Student: The target is a putative tRNA (cytidine(34)-2'-O)-methyltransferase, and its site consists mostly of loops, with a hydrophobic stretch among charged residues.

The target sequence is: MPLNIVLVEPEIPQNTGNIIRTCAVTGAKLHLVRPLGFVMNDKYLKRAGLDYWDMVDINYYDSFEELKVRFPGSSYHFATTKCQNRHSDVKYKDECFIVFGKETKGLPKELLEQNADECIRVPMLKDSKARSLNLSNSVAIVVYEALRQLGYPGLE

The starting design, a 90-residue minibinder, is: NPLLERLEARYDRLEAELQAVYQEAREKQEAARAERDALEARGENPERVPLVDPALNALERMLETRLMITEKQIRRAERAIEAEEEGQNQ

Backbone model:
Amino acid sequence: MPLNIVLVEPEIPQNTGNIIRTCAVTGAKLHLVRPLGFVMNDKYLKRAGLDYWDMVDINYYDSFEELKVRFPGSSYHFATTKCQNRHSDVKYKDECFIVFGKETKGLPKELLEQNADECIRVPMLKDSKARSLNLSNSVAIVVYEALRQLGYPGLE
Amino acid sequence: NPLLERLEARYDRLEAELQAVYQEAREKQEAARAERDALEARGENPERVPLVDPALNALERMLETRLMITEKQIRRAERAIEAEEEGQNQ
């Protein structure tokens, strides 16, 4: 039943820490694709407010392709600001993978081009000078839309 | 505790080294992506430029393993100190 959250090359430990908290309360699994912008360890993740992180399965990969090899035939959704489908326009399957890019540049161009039909976008104001959404906020928004469609399995 | 101090110093050195290797890996990957874009603009095969440096990848994995082992040794040392303190309170 769990959703799979994938962070490709995350850069800011506080964002990953907030996402780990989202995983802890929803049952989602976390997948990190290297290189990371920070060192993952229990001692330093506590500064990001991660008191219950032993409960979250965190998996590491050297590339997104390595992840795909481990989970053949899975359903994937790729978060970007550069696509037509809104996050709410798509159907989320049980155990699907929702893929997010680095804070500064999002997902790599090659990954988006290879998976253009599976891209999703959180709607935002057009032509705003505001920066894009914080990574951890984007993850929470998409995860809870997926959970809503699935009927909040195991959640009260 | 001299053992704990040595372990924590080793941990700090490994963490700093891993942080530097992570930065280098990100910079190399960004440069490789830029080079791939240039190849595509010329009609050449972008995949001839690899995104992952195998030597750097191996170094990352080795440092991550050493850091994990050191962290476990620190926790073991901390628990041994706690057990001694509890025994002394009897």

How are its variants judged?

Tutor: Each is compared with the incumbent, the best design so far. Every structure and every effect on binding is a computer prediction, not a measurement. Swaps are always in the binder, and we flag target residues as such.

Student: Glu71, in helix 2, hydrogen-bonds to the backbone of target Asp42, despite their like charges. Would Glu71Arg change predicted binding?

Tutor: Yes, it is far weaker, and no reliable pose emerges. Arginine looks complementary to aspartate, but the glutamate's backbone hydrogen bond may matter more.

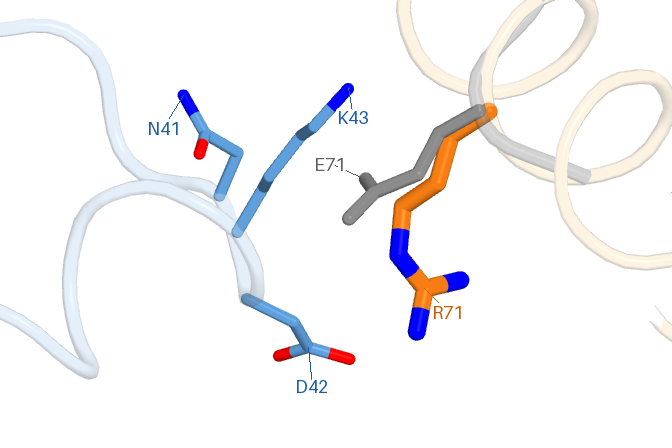
Glu71Arg is laid onto the earlier pose near target Asn41, Asp42 and Lys43, with the old side chain gray, the new one orange and target residues blue. Here and below, any dashes link polar atoms that lie close in one sampled model; a bond that most other predictions lack is treated as absent in the text.

Student: Arg26, in helix 1, rests against target Pro35 and Gly37 and hydrogen-bonds to the backbone of target Leu36. Should Arg26His + Glu71His, which also replaces that same glutamate, be avoided?

Tutor: Yes, predicted binding drops sharply, and the binder's placement is uncertain. Histidine may be unable to reproduce either backbone bond, though the swaps can't be judged separately.

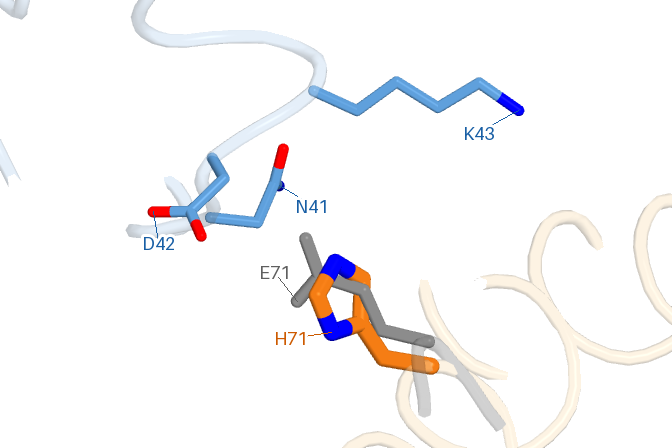
Glu71His is overlaid on the earlier pose beside target Asn41, Asp42 and Lys43.

Student: Val52, in the binder's loop, just grazes target Asp62. Would Val52Gln be expected to bind better or worse than the incumbent?

Tutor: Better, so it becomes the incumbent. Gln52 hydrogen-bonds to the backbone of target Asp62, which valine's side chain cannot do. That may outweigh the hydrogen bonds lost at Gln19 and Asn57 and the salt bridge lost at Glu30.

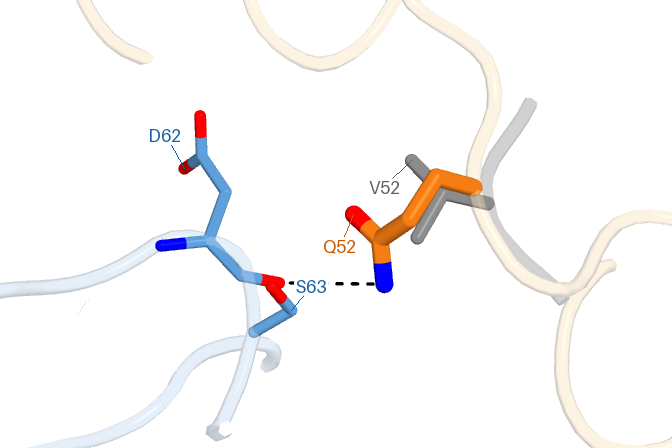
Val52Gln is shown with target Asp62 and Ser63.

Student: Ala25, in helix 1, brushes target Pro35. True or false: Ala25Arg strengthens predicted binding.

Tutor: False; it gets much weaker, with no dependable pose. There is probably too little room by the proline for a long, charged side chain.

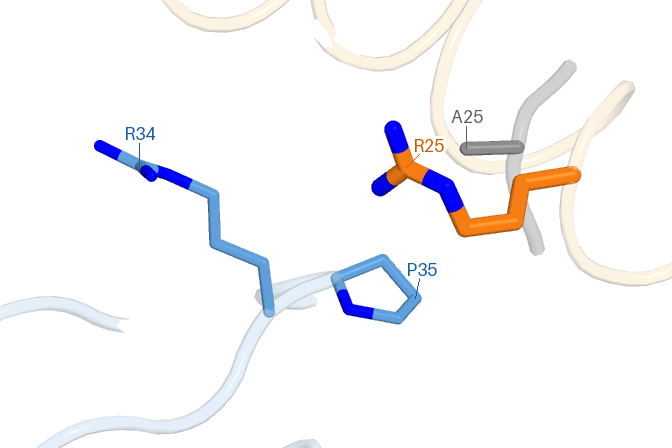
Ala25Arg is shown with target Arg34 and Pro35.

Student: Gln29, a helical turn along, lies against target Pro35. Is modelled binding worse or better with Gln29Lys?

Tutor: Better, and the swap is kept. Lys29 forms a salt bridge with target Glu9, while Glu30 gains bridges to target Lys102 and Lys105. Closer charge matching likely explains the gain.

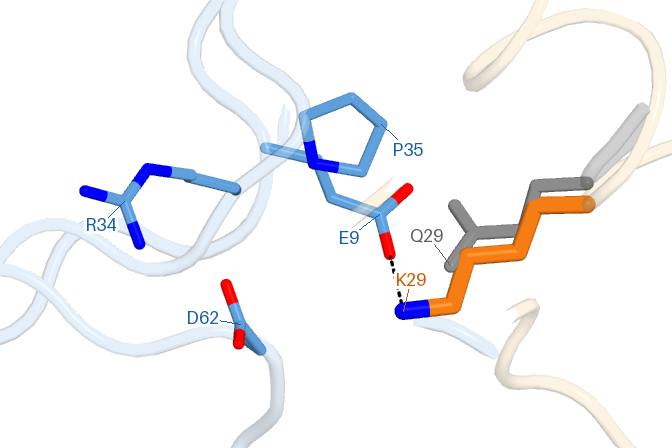
Gln29Lys appears among target Glu9, Arg34, Pro35 and Asp62.

Student: Leu18, in helix 1, sits against target Val39. Would Leu18Phe be expected to bind any differently?

Tutor: Yes, far more weakly. Phe18 reaches target Phe38 as well as Val39, but Tyr22 shifts off target Phe38 toward Pro35 and Gly37, and Glu15 loses target Val39 and Asn41. The larger ring seems to gain contact at its neighbours' expense.

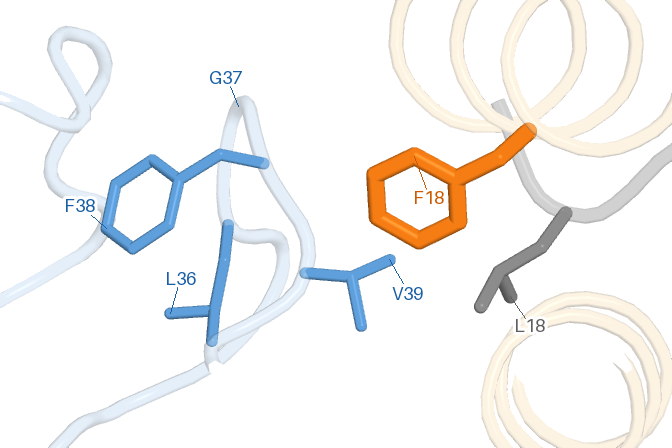
Leu18Phe is shown beside target Leu36, Gly37, Phe38 and Val39.

Student: In the incumbent, Ala25 nestles against target Pro35. Should Ala25Ile be avoided?

Tutor: Yes, predicted binding falls steeply, leaving no trustworthy pose. Since both a charged and a hydrophobic replacement fare badly, size is the likely problem.

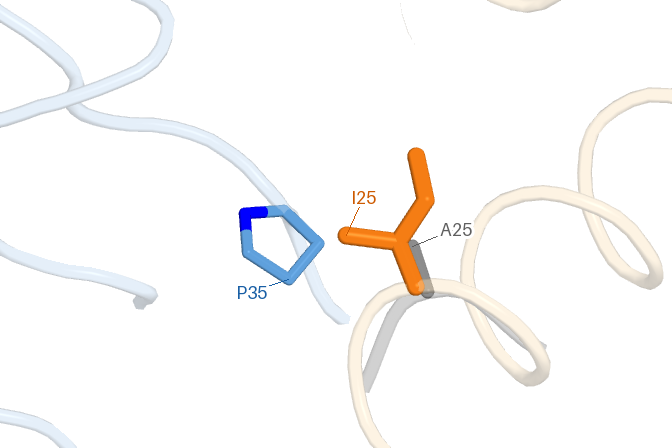
Ala25Ile is shown next to target Pro35.

Student: Glu30, in helix 1, pairs with target Lys102 and Lys105, though it lies near target Glu9. Asn57, in helix 2, touches target Asp62. Would Glu30Gln + Asn57Ala bind better or worse?

Tutor: Much worse, by prediction, and the pose is unresolved. Glutamine lacks the charge for those salt bridges, and alanine offers less surface, so either swap could be responsible.

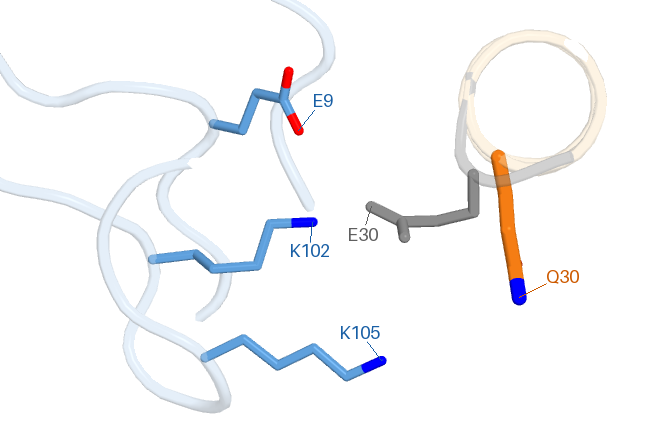
Glu30Gln appears with target Glu9, Lys102 and Lys105.

Student: Glu15, in helix 1, touches target Val39 and hydrogen-bonds to target Asn41. Glu60, in helix 2, lies near the like-charged target Asp62. True or false: Glu15Val + Glu60Asn strengthens binding.

Tutor: True, predicted binding improves, and both swaps carry forward. Val15 only skims target Val39 and Asn41, and Asn60 hardly reaches target Arg34, so new contacts explain little. Relief of repulsion from target Asp62 is plausible, but neither swap is isolated.

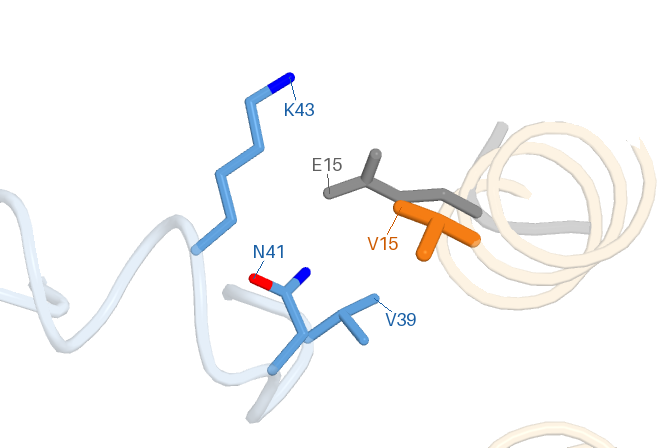
Glu15Val is shown with target Val39, Asn41 and Lys43.

Student: Tyr22, in helix 1, lies across target Leu36, Phe38 and Val39, while Leu51, in the loop, leans on target Glu110. Is binding worse or better with Tyr22Arg + Leu51Pro?

Tutor: Far worse in the prediction, with no convincing placement. Arginine would bring charge onto a hydrophobic patch, and proline could distort the loop; either may do the damage.

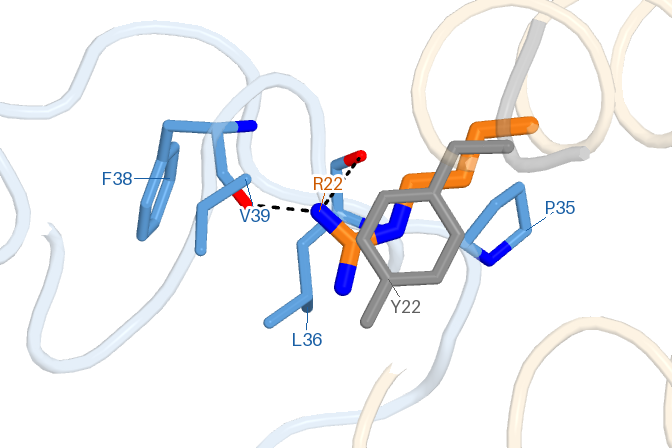
Tyr22Arg appears with target Pro35, Leu36, Phe38 and Val39.

Student: Arg33, in helix 1, forms salt bridges with target Glu9 and Glu110 and rests on target Pro108, near target Lys102. Would Arg33Lys bind any differently?

Tutor: Yes, it is predicted to bind far more weakly. Lys33 keeps only the unfavorable closeness to target Lys102. Asp37 and Glu40 lose their bridges to target Lys109, and Arg26 leaves target Gly37, although Tyr11 gains a backbone bond to target Lys43. Charge alone seems insufficient: arginine's broad guanidinium group can engage partners that lysine's compact tip misses.

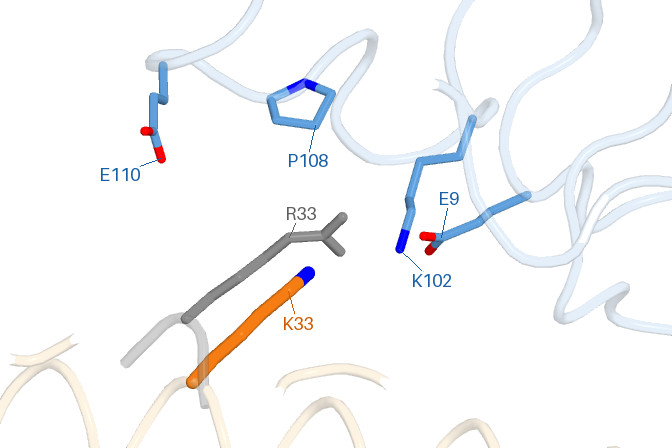
Arg33Lys is shown among target Glu9, Lys102, Pro108 and Glu110.

Student: Tyr22 still covers the hydrophobic patch, and Leu51 still meets target Glu110. Should Tyr22Phe + Leu51Tyr be avoided?

Tutor: Yes, computed binding drops. Phe22 keeps the tyrosine's partners, but Tyr51 finds no stable contact. Lys29 gains a backbone bond to target Arg34, while Gln19, Arg26 and Asp37 lose contacts. The loop swap is the likelier cause, though that remains an inference.

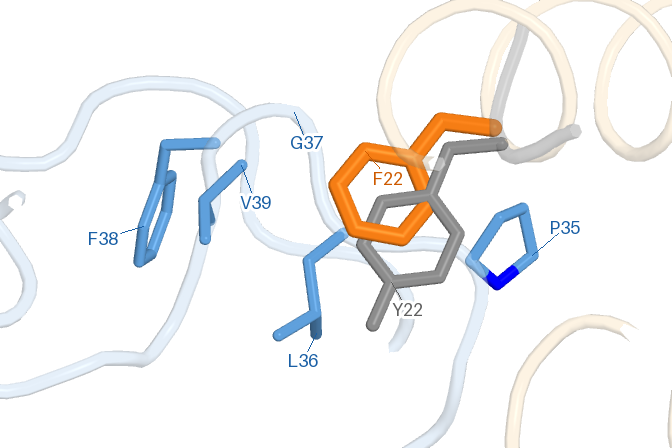
Tyr22Phe is shown with target Pro35, Leu36, Gly37, Phe38 and Val39.

Student: Asn57 rests against target Asp62. Would Asn57Arg bind better or worse than the incumbent?

Tutor: Worse, as modelled. Arg57 keeps that contact and adds a salt bridge to it, and Arg26 gains one with target Glu11. These contacts don't explain the decline, so an added salt bridge is no guarantee.

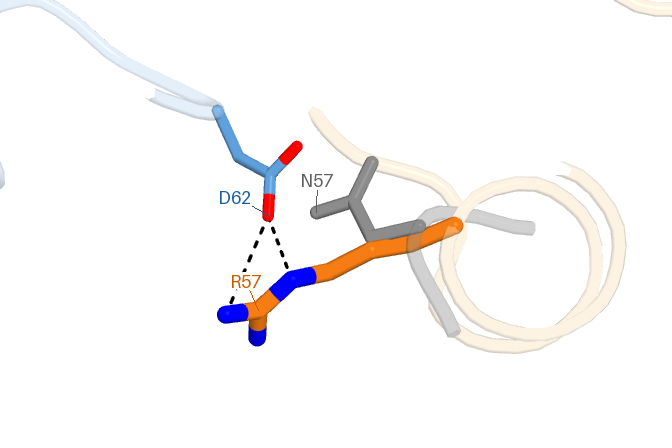
Asn57Arg appears beside target Asp62.

Student: Tyr22 lies on target Leu36, Phe38 and Val39, and Asn60 only grazes target Arg34. True or false: Tyr22Phe + Asn60Met strengthens binding.

Tutor: True, predicted binding improves, making this the incumbent. Met60 settles against target Arg34 and Pro35, and Phe22 adds that proline to its partners. Arg26 gains a bridge to target Glu11, while Gln52 loses its backbone bond. Broader nonpolar packing probably helps, though the credit belongs to the pair.

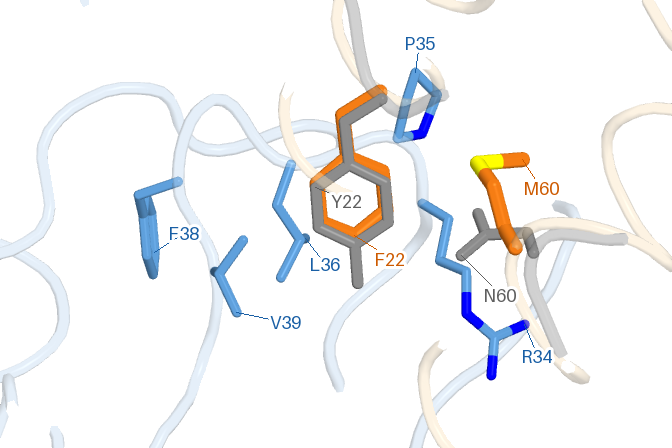
Tyr22Phe + Asn60Met is shown with target Arg34, Pro35, Leu36, Phe38 and Val39.

Student: Gln52 now lightly brushes target Asp62 and Ser63, and Asn57 still touches that aspartate. Is binding worse or better with Gln52Val + Asn57Ser?

Tutor: Much worse, by prediction. Val52 contacts target Asp62 and Ser57 hydrogen-bonds to it. Arg26 and Lys29 gain backbone bonds, but Arg26 loses target Glu11 and Gly37, and Glu40 loses target Lys109. This fits the earlier preference for glutamine, yet its backbone bond is already absent from the incumbent, so that bond can't be the whole explanation.

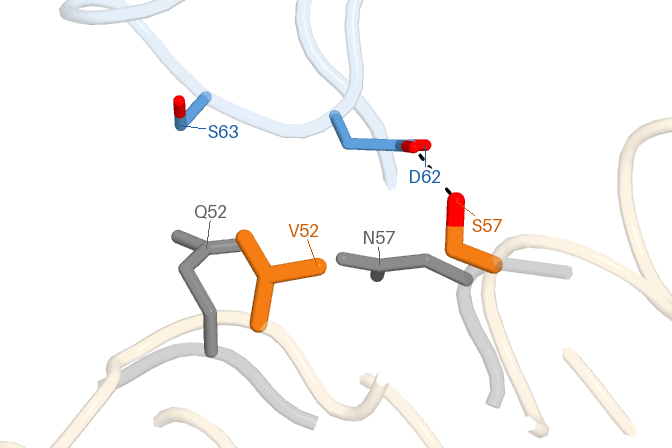
Gln52Val + Asn57Ser appears with target Asp62 and Ser63.

Student: Arg33 still bridges target Glu9 and Glu110, and Glu64, in helix 2, lies against target Arg34 in a salt bridge. Would Arg33Ser + Glu64Leu bind any differently?

Tutor: Yes, far more weakly in the prediction, with no credible pose. Both swaps remove charges that pair with the target, which probably explains it, though their shares are unknown.

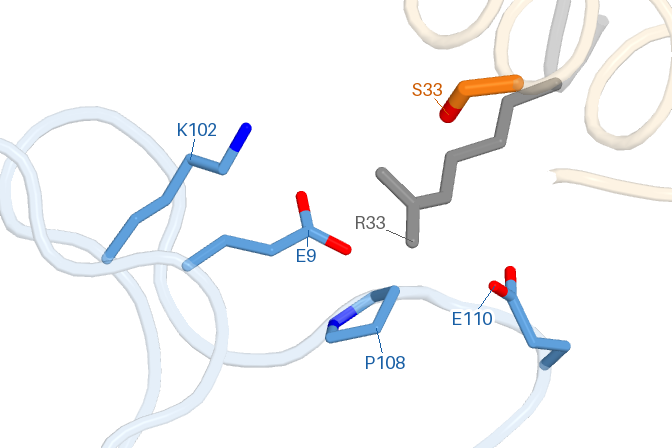
Arg33Ser is overlaid on the earlier pose among target Glu9, Lys102, Pro108 and Glu110.

Student: Which design is best overall?

Tutor: The one carrying Glu15Val + Tyr22Phe + Gln29Lys + Val52Gln + Glu60Met, which is predicted to bind far better than the start.

Its sequence is: NPLLERLEARYDRLVAELQAVFQEAREKKEAARAERDALEARGENPERVPLQDPALNALMRMLETRLMITEKQIRRAERAIEAEEEGQNQ

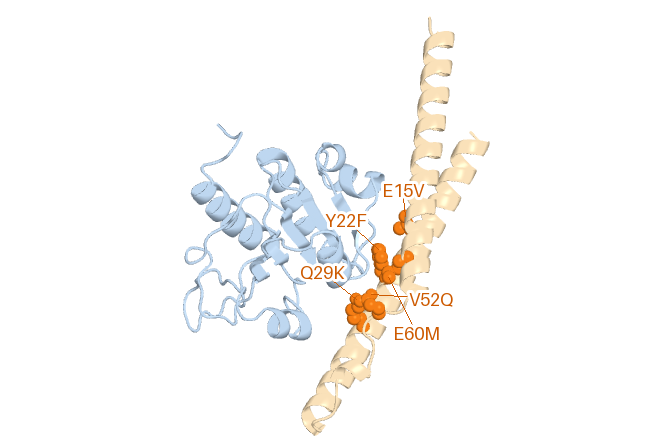
The whole final complex shows the target in pale blue and the binder in pale orange, with side chains that differ from the start as orange spheres.

Student: What does this target want from a binder?

Tutor: The predictions favor well-fitted nonpolar side chains along the target loop from Pro35 to Val39: leucine at binder position 18, an aromatic ring at 22 and a small alanine at 25. Valine at 15 and methionine at 60 also fit, though each is supported only in a paired swap.

Around that patch, they favor matched charges: Lys29 with target Glu9, Arg33 with target Glu9 and Glu110, and, less certainly, Glu30 with target Lys105 and Glu64 with target Arg34. They also prefer glutamine at 52, near target Asp62, and glutamate at 71, by the backbone of target Asp42.

They argue against extra bulk at 18 or 25, lysine at 33, and placing arginine at 57 or 71 simply because a target aspartate is nearby.